The target is subunit IIB of a PTS sugar transporter from Erysipelothrix sp., or possibly one domain of it. The site is a helical face bordered by loops, and the binder is a nanobody.

Target sequence: MIKILCACASGAGSSLLMEMATKKALKSLGVSDSDMKVDHCPLGEAKGQYKQYDALLVGKNFADGSDFVKIAESGFPVLGIRNMMSKDEIAAAIDASGILK

Starting binder: QVQLVESGGGSVQAGGSLRLSCAASGSTSGIDAVAWFRQAPGKGREGVAVIYDDKDYADAVKGRFTISQDNAKNTLYLQMNSLKPEDTAMYYCAAIRLISSGPYDPPTSATEYWGQGTQVTVSS

Predicted complex (target, then binder):
């Protein structure tokens, strides 16, 4: 089971899209639907939840925020994504991170 | 500037089917995604189905609900089969425009347009 948390700026509709793109990215890397869990939360709530997951995806514009830098410095995978709706970009970031190995 | 109007709700027995429609008017250019959401009494609103490149569904409705759209009519549909009492909710359609600062920049926010909702009631 691979567990991904998407920290996004809000909106119930846009959060659903980010989750869908992330699920498609994992499928393109060979992860079956039954072996993945993709959730979302507001940006400010990520630091209270991320430990329940294997990686944290954030918009690249927010990845330099002090909370996310501290999380990354602790060794937890934090992936900055330019287009959170792009399955190809997300797949490349997940693959490069090595979390599926 | 996008107006959405849902229709097709009603009361059905468990195991029945309904087809919801969502007619869009106004300036629909630049819409990136269209979706159905629902809200049961006393619960938060949840996503049901979305079209953004491909279709996707909440786990609770996979295999029973089908989202589709007719671009010539600017209409979004939700075909709901094998309905269960737990599908009872107000159903909303939504259109989502992603906002970025430039054509190659990542989105920084979204504009969401919502309909008024149509009630679906499934009795056992």
């Amino acid at each position: 089971m691979i567990k991904i948390l998407c920290a996004c700026a809000s909106g119930a509709g846009s959060s659903l899209l980010m989750e869908m793109a992330t699920k498609k990215a994992l499928k393109s890397l060979g992860v079956s639907d039954s072996d993945m869990k993709v959730d979302h939360c507001p940006l400010g709530e990520a630091k209270g939840q991320y430990k329940q997951y294997d990686a944290l995806l954030v918009g690249k514009n927010f990845a330099d925020g002090s909370d996310f830098v501290k999380i990354a410095e602790s060794g937890f995978p934090v992936l900055g994504i330019r287009n959170m709706m792009s399955k190809d970009e997300i797949a490349a970031a997940i693959d490069a991170s090595g979390i599926l190995k | 500037q996008v107006q959405l109007v849902e229709s097709g709700g009603g009361s059905v027995q468990a195991g029945g089917s309904l087809r919801l429609s969502c007619a869009a008017s106004g300036s629909t250019s630049g819409i990136d995604a269209v979706a159905w959401f629902r809200q049961a009494p006393g619960k938060g609103r949840e996503g049901v189905a979305v079209i953004y490149d491909d279709k996707d569904y909440a786990d609770a409705v996979k295999g029973r609900f089908t989202i589709s759209q007719d671009n010539a009519k600017n209409t979004l549909y939700l075909q709901m089969n094998s309905l269960k009492p737990e599908d009872t909710a107000m159903y909303y359609c939504a259109a989502i425009r992603l906002i970025s600062s430039g054509p190659y920049d990542p989105p920084t926010s979204a504009t969401e347009y919502w309909g008024q909702g149509t009630q679906v009631t499934v009795s056992s």

Numbering is sequential along each chain rather than following an antibody scheme. Every structure and outcome here reflects a computer's view of the interface, not a laboratory measurement.

Initially, the binder's Ala33, Phe37, Val50 and Ile96 cover a target helix around Gly13, Leu17 and Met20, while its Tyr52 and Leu98 rest on target Met85. Each step makes replacements in the incumbent, the best binder so far.

## Step 1: CDR2 and CDR3

Consider Tyr52→Asp, Asp54→Trp and Pro107→Tyr. Do they raise, lower or preserve binding?

Prediction: They roughly preserve it, and the incumbent stays.

Previously, Tyr52 packs against target Met85, Asp54 forms a salt bridge with target Lys24, and Pro107 grazes target Arg82 and Asn83. The variant cannot be placed reliably, so contacts cannot explain the tie.

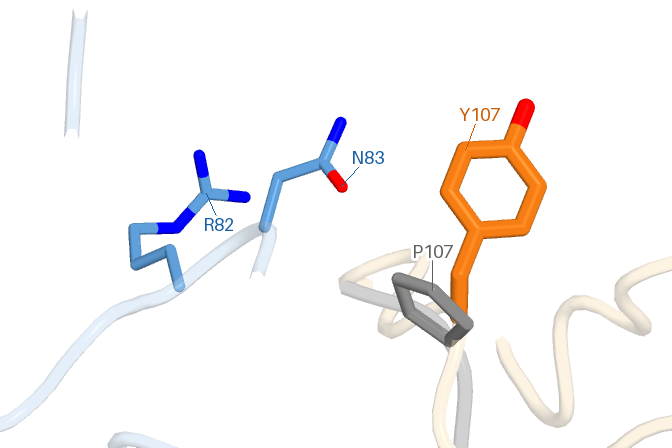
Pro107→Tyr near target Arg82 and Asn83, overlaid on the earlier pose, with the old side chain gray, the new one orange and target residues blue. In every panel, a dashed line is a polar contact in that particular model; the description keeps to bonds found in a majority of the models.

## Step 2: Position 56

Would you expect Asp56→Glu to help the binder engage the target?

Prediction: No, engagement seems unaffected, so Asp56 remains.

The longer acid keeps the packing against target Met20 and adds a salt bridge to target Lys24. An exposed ion pair may barely repay the cost of shedding water.

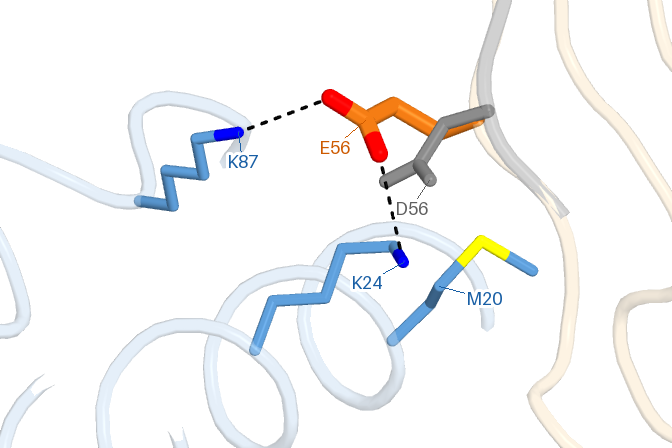
Asp56→Glu with target Met20, Lys24 and Lys87, the old binder overlaid on the new pose.

## Step 3: Positions 57, 106 and 109

Do Tyr57→Val, Pro106→Val and Ser109→Gly bring about stronger binding?

Prediction: Yes, stronger binding results, and all three carry forward.

Position 57, formerly without a steady contact, now hydrogen-bonds through its backbone to target Lys24. Val106 packs against target Asn61 as well as the Arg82 that proline met, and Gly109 brushes target Ser10. Binder Tyr104 also gains target Lys60. Both loops may sit better, though no single replacement can claim credit.

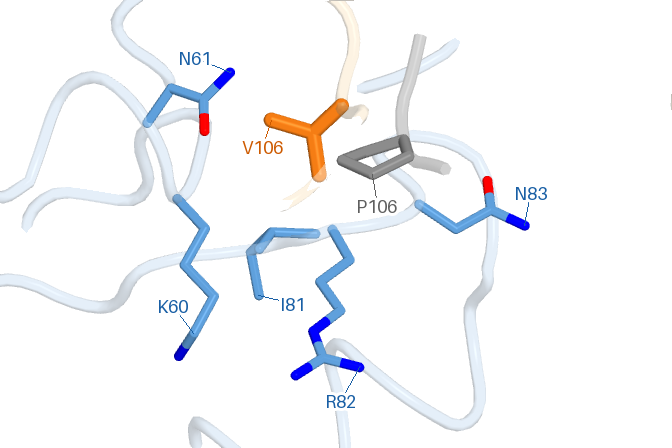
Pro106→Val among target Lys60, Asn61, Arg82 and Asn83.

## Step 4: Position 103

You need a binder at least as good as the incumbent. Does Pro103→Ser clear that bar?

Prediction: No, it falls short and is dropped.

A light touch on target Asn61 disappears, and neighbouring Tyr104 loses target Lys60. Proline's rigidity may hold this part of CDR3 in position.

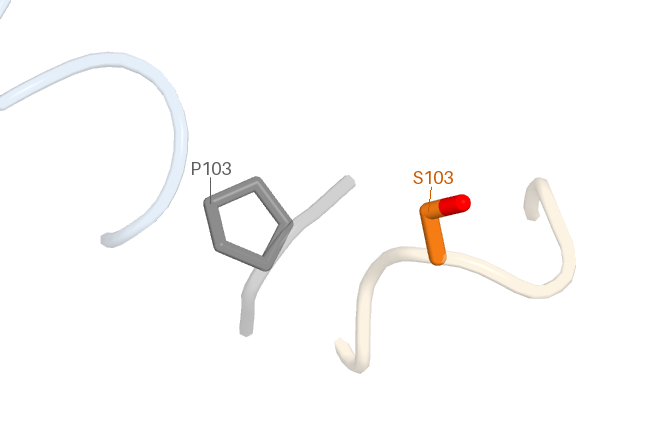
Pro103→Ser, the old binder overlaid on the new pose, with no target residue close enough to draw.

## Step 5: Positions 59, 104 and 106

How do Asp59→Lys, Tyr104→Leu and Val106→Gln affect recognition of the target?

Prediction: Recognition suffers, so the incumbent stands.

Lys59 forfeits aspartate's salt bridge to target Lys24. Leu104 only skims the surface, where tyrosine packs against target Lys60 and Asn61. Gln106 hydrogen-bonds to the target's Lys60 backbone but leaves its Arg82. The losses plausibly outweigh that new bond.

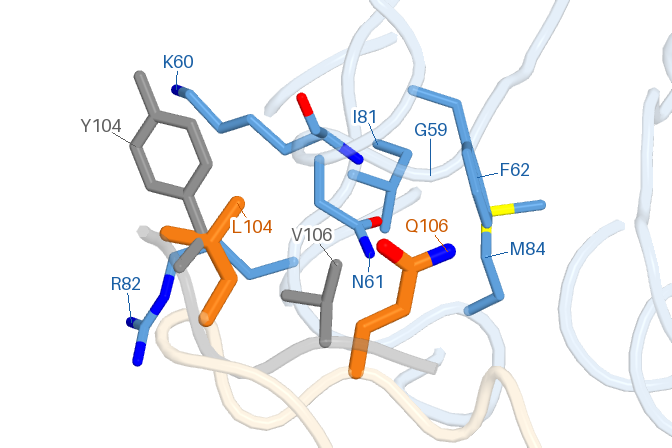
Val106→Gln and Tyr104→Leu near target Lys60, Asn61 and Arg82.

## Step 6: Position 107

Consider Pro107→Lys. Does binding rise, fall or hold?

Prediction: It rises, and Lys107 joins the incumbent.

Packing shifts from target Met84 to Asn83, and a backbone-to-backbone hydrogen bond forms with target Arg82. Proline lacks an amide hydrogen, so the freed backbone may matter more than the charge, although step 1's tyrosine, with other replacements, brings no gain. Binder Tyr52 and Asp54 also gain polar contacts with target Asn83 and Lys87, respectively.

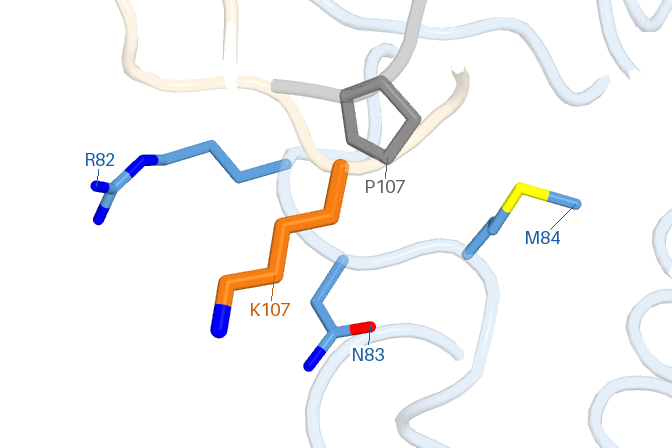
Pro107→Lys beside target Arg82, Asn83 and Met84.

## Step 7: Positions 56, 59 and 105

Should Asp56→Asn, Asp59→Gly and Asp105→Ser help engagement?

Prediction: No, they should hinder it, and none is kept.

Salt bridges vanish between binder position 56 and target Lys87, and between position 59 and target Lys24 and Lys27. Position 105 loses a faint contact with target Arg82, and Val57 its backbone bond. The target's lysines seem left short of partners.

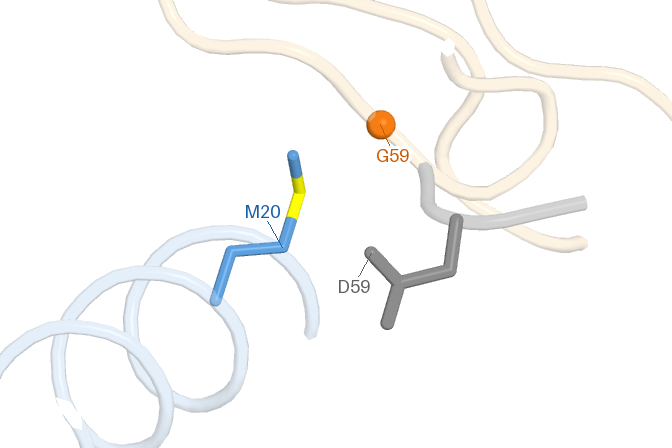
Asp59→Gly near target Met20, the old binder overlaid on the new pose.

## Step 8: Positions 59 and 110

Do Asp59→Asn and Ala110→Gly strengthen binding?

Prediction: Yes, binding strengthens, and both are retained.

Asp59 pairs with target Lys24 and Lys27 but sits close to the target's negative Asp33. Neutral Asn59 still packs against those lysines while hydrogen-bonding to that aspartate and the target's Lys23 backbone, plausibly turning repulsion into attraction. Gly110 gives up light contacts as neighbouring Gly109 bonds to target Ser10, so either replacement could contribute.

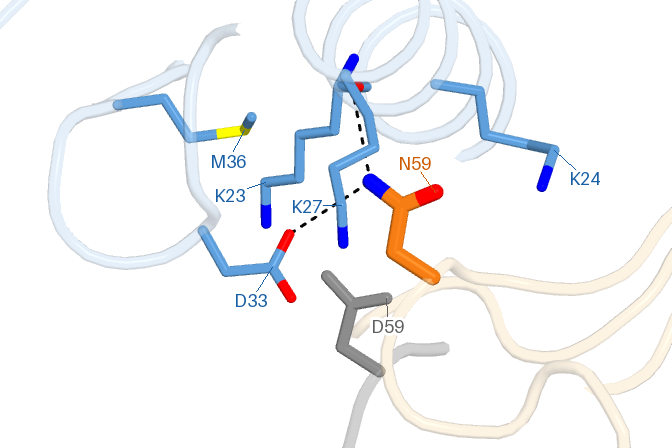
Asp59→Asn among target Lys23, Lys24, Lys27 and Asp33.

## Step 9: Positions 109 and 112

Does a variant with Gly109→Pro and Glu112→Asp at least match the incumbent?

Prediction: No, it falls below it and is set aside.

Pro109 packs against target Ser14 but loses the backbone bond to target Ser10. The shorter Asp112 still bonds to the target's Gly13 and Ser14 backbone, a helix start that welcomes negative charge. However, it loses glutamate's further bond to Ser14 and its packing on target Gly11 and Gly13, suggesting that reach matters.

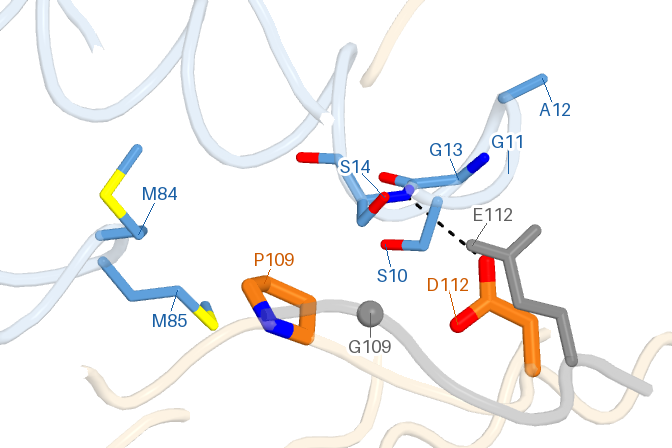
Glu112→Asp and Gly109→Pro near target Ser10, Gly11, Gly13 and Ser14.

## Step 10: Position 52

What does Tyr52→Asp alone do to recognition?

Prediction: Recognition suffers greatly, and Tyr52 stays.

Aspartate hardly reaches target Met85, and binder Val57 loses its bond to target Lys24. A small charged group is probably a poor substitute for an aromatic ring against methionine. Step 1 includes this replacement yet ties, but on a weaker incumbent, with other changes and an uncertain pose.

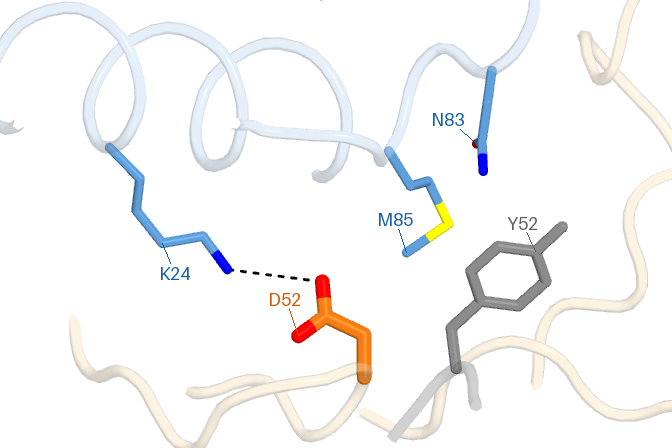
Tyr52→Asp with target Lys24, Asn83 and Met85.

## Step 11: Positions 50 and 52

Consider Val50→Gly with Tyr52→Asn. Which way does binding move?

Prediction: It drops sharply, so both are discarded.

In the incumbent, Val50 covers target Leu17 and Met20, and Tyr52 covers target Met85. No dependable pose emerges for the variant, but stripping away hydrophobic surface is a likely cause.

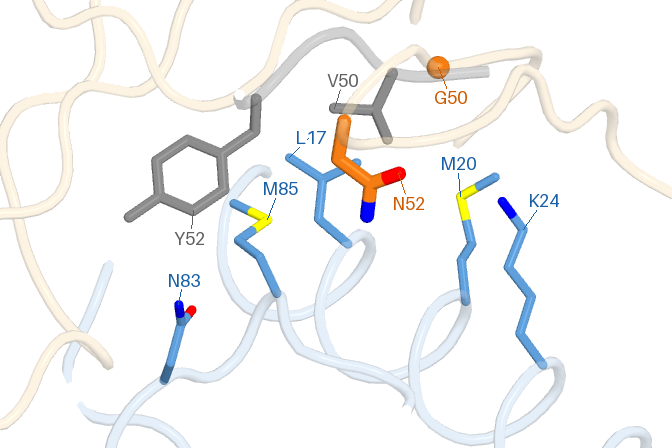
Tyr52→Asn and Val50→Gly near target Leu17, Met20 and Met85.

## Step 12: Positions 59 and 102

Would you expect Asn59→Arg and Gly102→Leu to aid engagement?

Prediction: No, they should hinder it severely, and the incumbent holds.

Arg59 keeps none of asparagine's contacts, and binder Asp56 loses target Lys24. Leu102, like glycine, merely brushes target Asn61. As with Lys59, a long positive side chain may be unwelcome among the target's lysines.

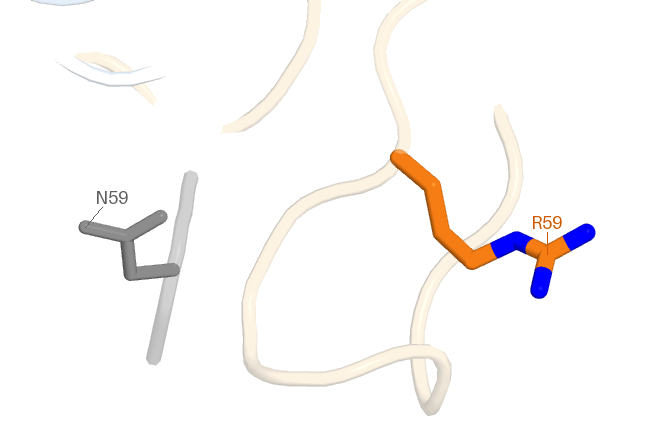
Asn59→Arg, the old binder overlaid on the new pose, with no target residue near enough to show.

## Step 13: Positions 33, 52 and 101

Do binder replacements Ala33→Tyr, Tyr52→Gln and Ser101→Asp yield stronger binding?

Prediction: No, binding weakens, and none carries forward.

Tyr33 packs against target Met85, which alanine only grazes, while Gln52 largely lets it go. Asp101 loses serine's hydrogen bond to target Asn61. The relocated ring may compensate only in part.

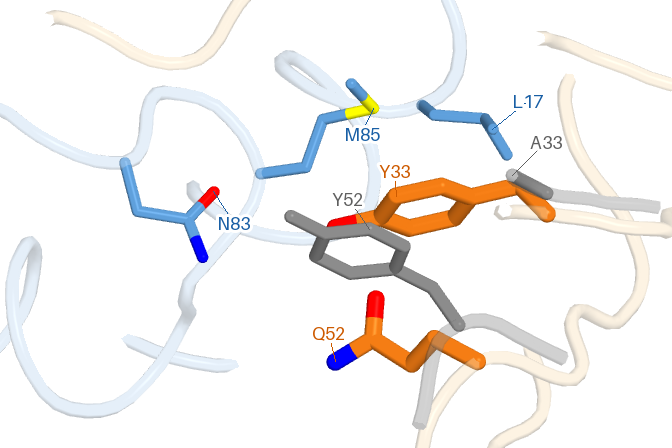
Ala33→Tyr and Tyr52→Gln with target Leu17, Asn83 and Met85.

## Step 14: Positions 56 and 112

Does the Asp56→Met, Glu112→Arg variant meet the incumbent's standard?

Prediction: No, it misses by a wide margin and is dropped.

Its pose is unresolved. The replacements remove the acid bridging target Lys24 and Lys87 and reverse the charge facing target Gly13 and Ser14. Either could be costly.

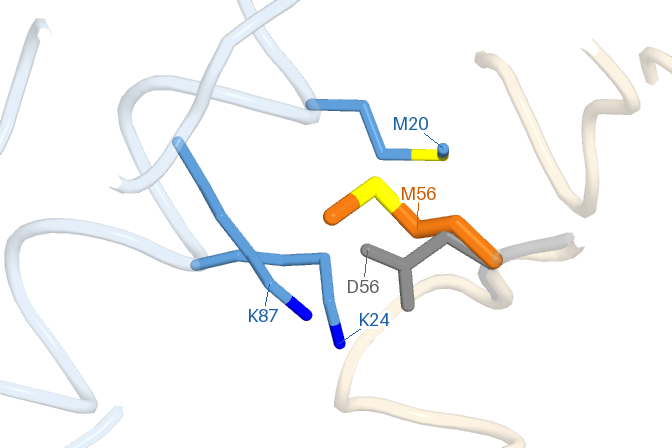
Asp56→Met with target Met20, Lys24 and Lys87, overlaid on the earlier pose.

## Step 15: Positions 59 and 104

How does recognition respond to Asn59→Thr and Tyr104→Asp?

Prediction: It deteriorates greatly, leaving the incumbent in place.

Thr59 loses the hydrogen bonds to target Lys23 and Asp33. Asp104 just touches target Arg82, whereas tyrosine packs against it and target Lys60 and Asn61. Polarity alone seems insufficient without the right shape.

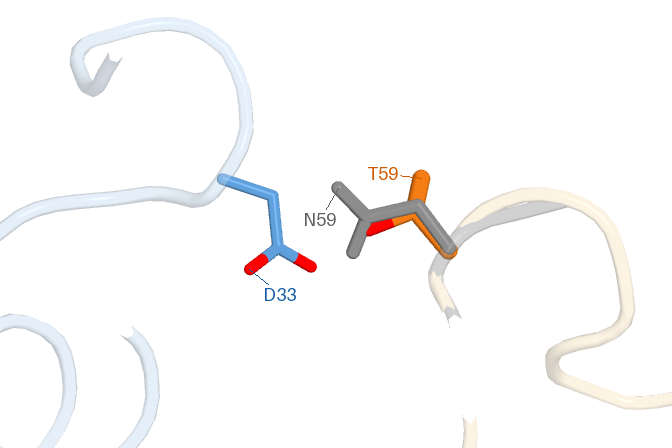
Asn59→Thr near target Asp33, the old binder overlaid on the new pose.

## Step 16: Position 102

Consider Gly102→Val. Does it raise, lower or preserve binding?

Prediction: It raises binding, and Val102 is kept.

Both residues only brush target Asn61, so contacts do not explain the gain. Valine might steady the loop, but leucine's showing in step 12, confounded by Arg59, cannot confirm that.

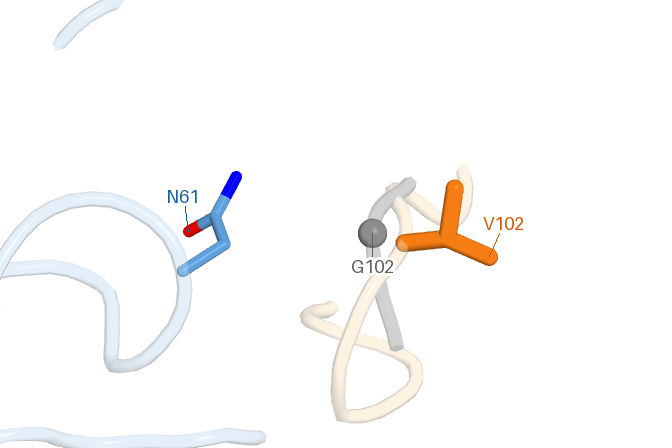
Gly102→Val beside target Asn61.

## The resulting design

The best binder carries Tyr57→Val, Asp59→Asn, Gly102→Val, Pro106→Val, Pro107→Lys, Ser109→Gly and Ala110→Gly. It is predicted to bind far better than the start, with a confidently modelled interface.

Final binder: QVQLVESGGGSVQAGGSLRLSCAASGSTSGIDAVAWFRQAPGKGREGVAVIYDDKDVANAVKGRFTISQDNAKNTLYLQMNSLKPEDTAMYYCAAIRLISSVPYDVKTGGTEYWGQGTQVTVSS

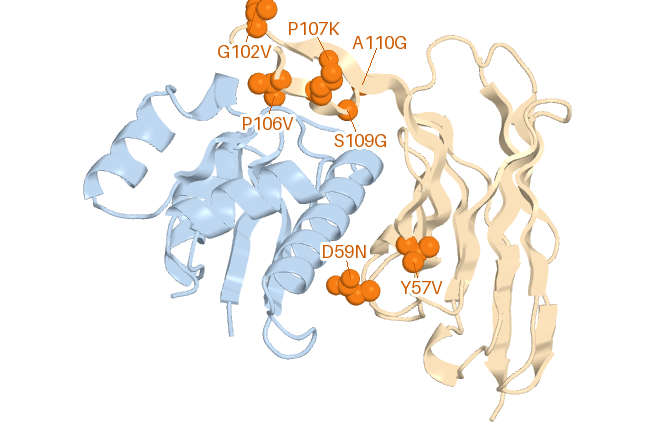
The final complex, with the target pale blue, the binder pale orange and changed side chains as orange spheres.

The predictions favor hydrophobic cover for target Leu17, Met20 and Met85, notably from binder Val50 and aromatic Tyr52. Beside the target's lysines, they favor an acid at binder position 56 and asparagine at 59, which also accommodates target Asp33.

In CDR3, they favor Pro103, Tyr104 and Val106 along target Lys60 and Asn61, with valine at 102. Lys107 and Gly109 offer backbone bonds to target Arg82 and Ser10, and Glu112 reaches the helix start at target Gly13 and Ser14.

They disfavor smaller polar residues at binder position 52 and proline at 107. On evidence from combined replacements, they also argue against positive charge at 59 or 112, proline at 109, and losing the ring at 104.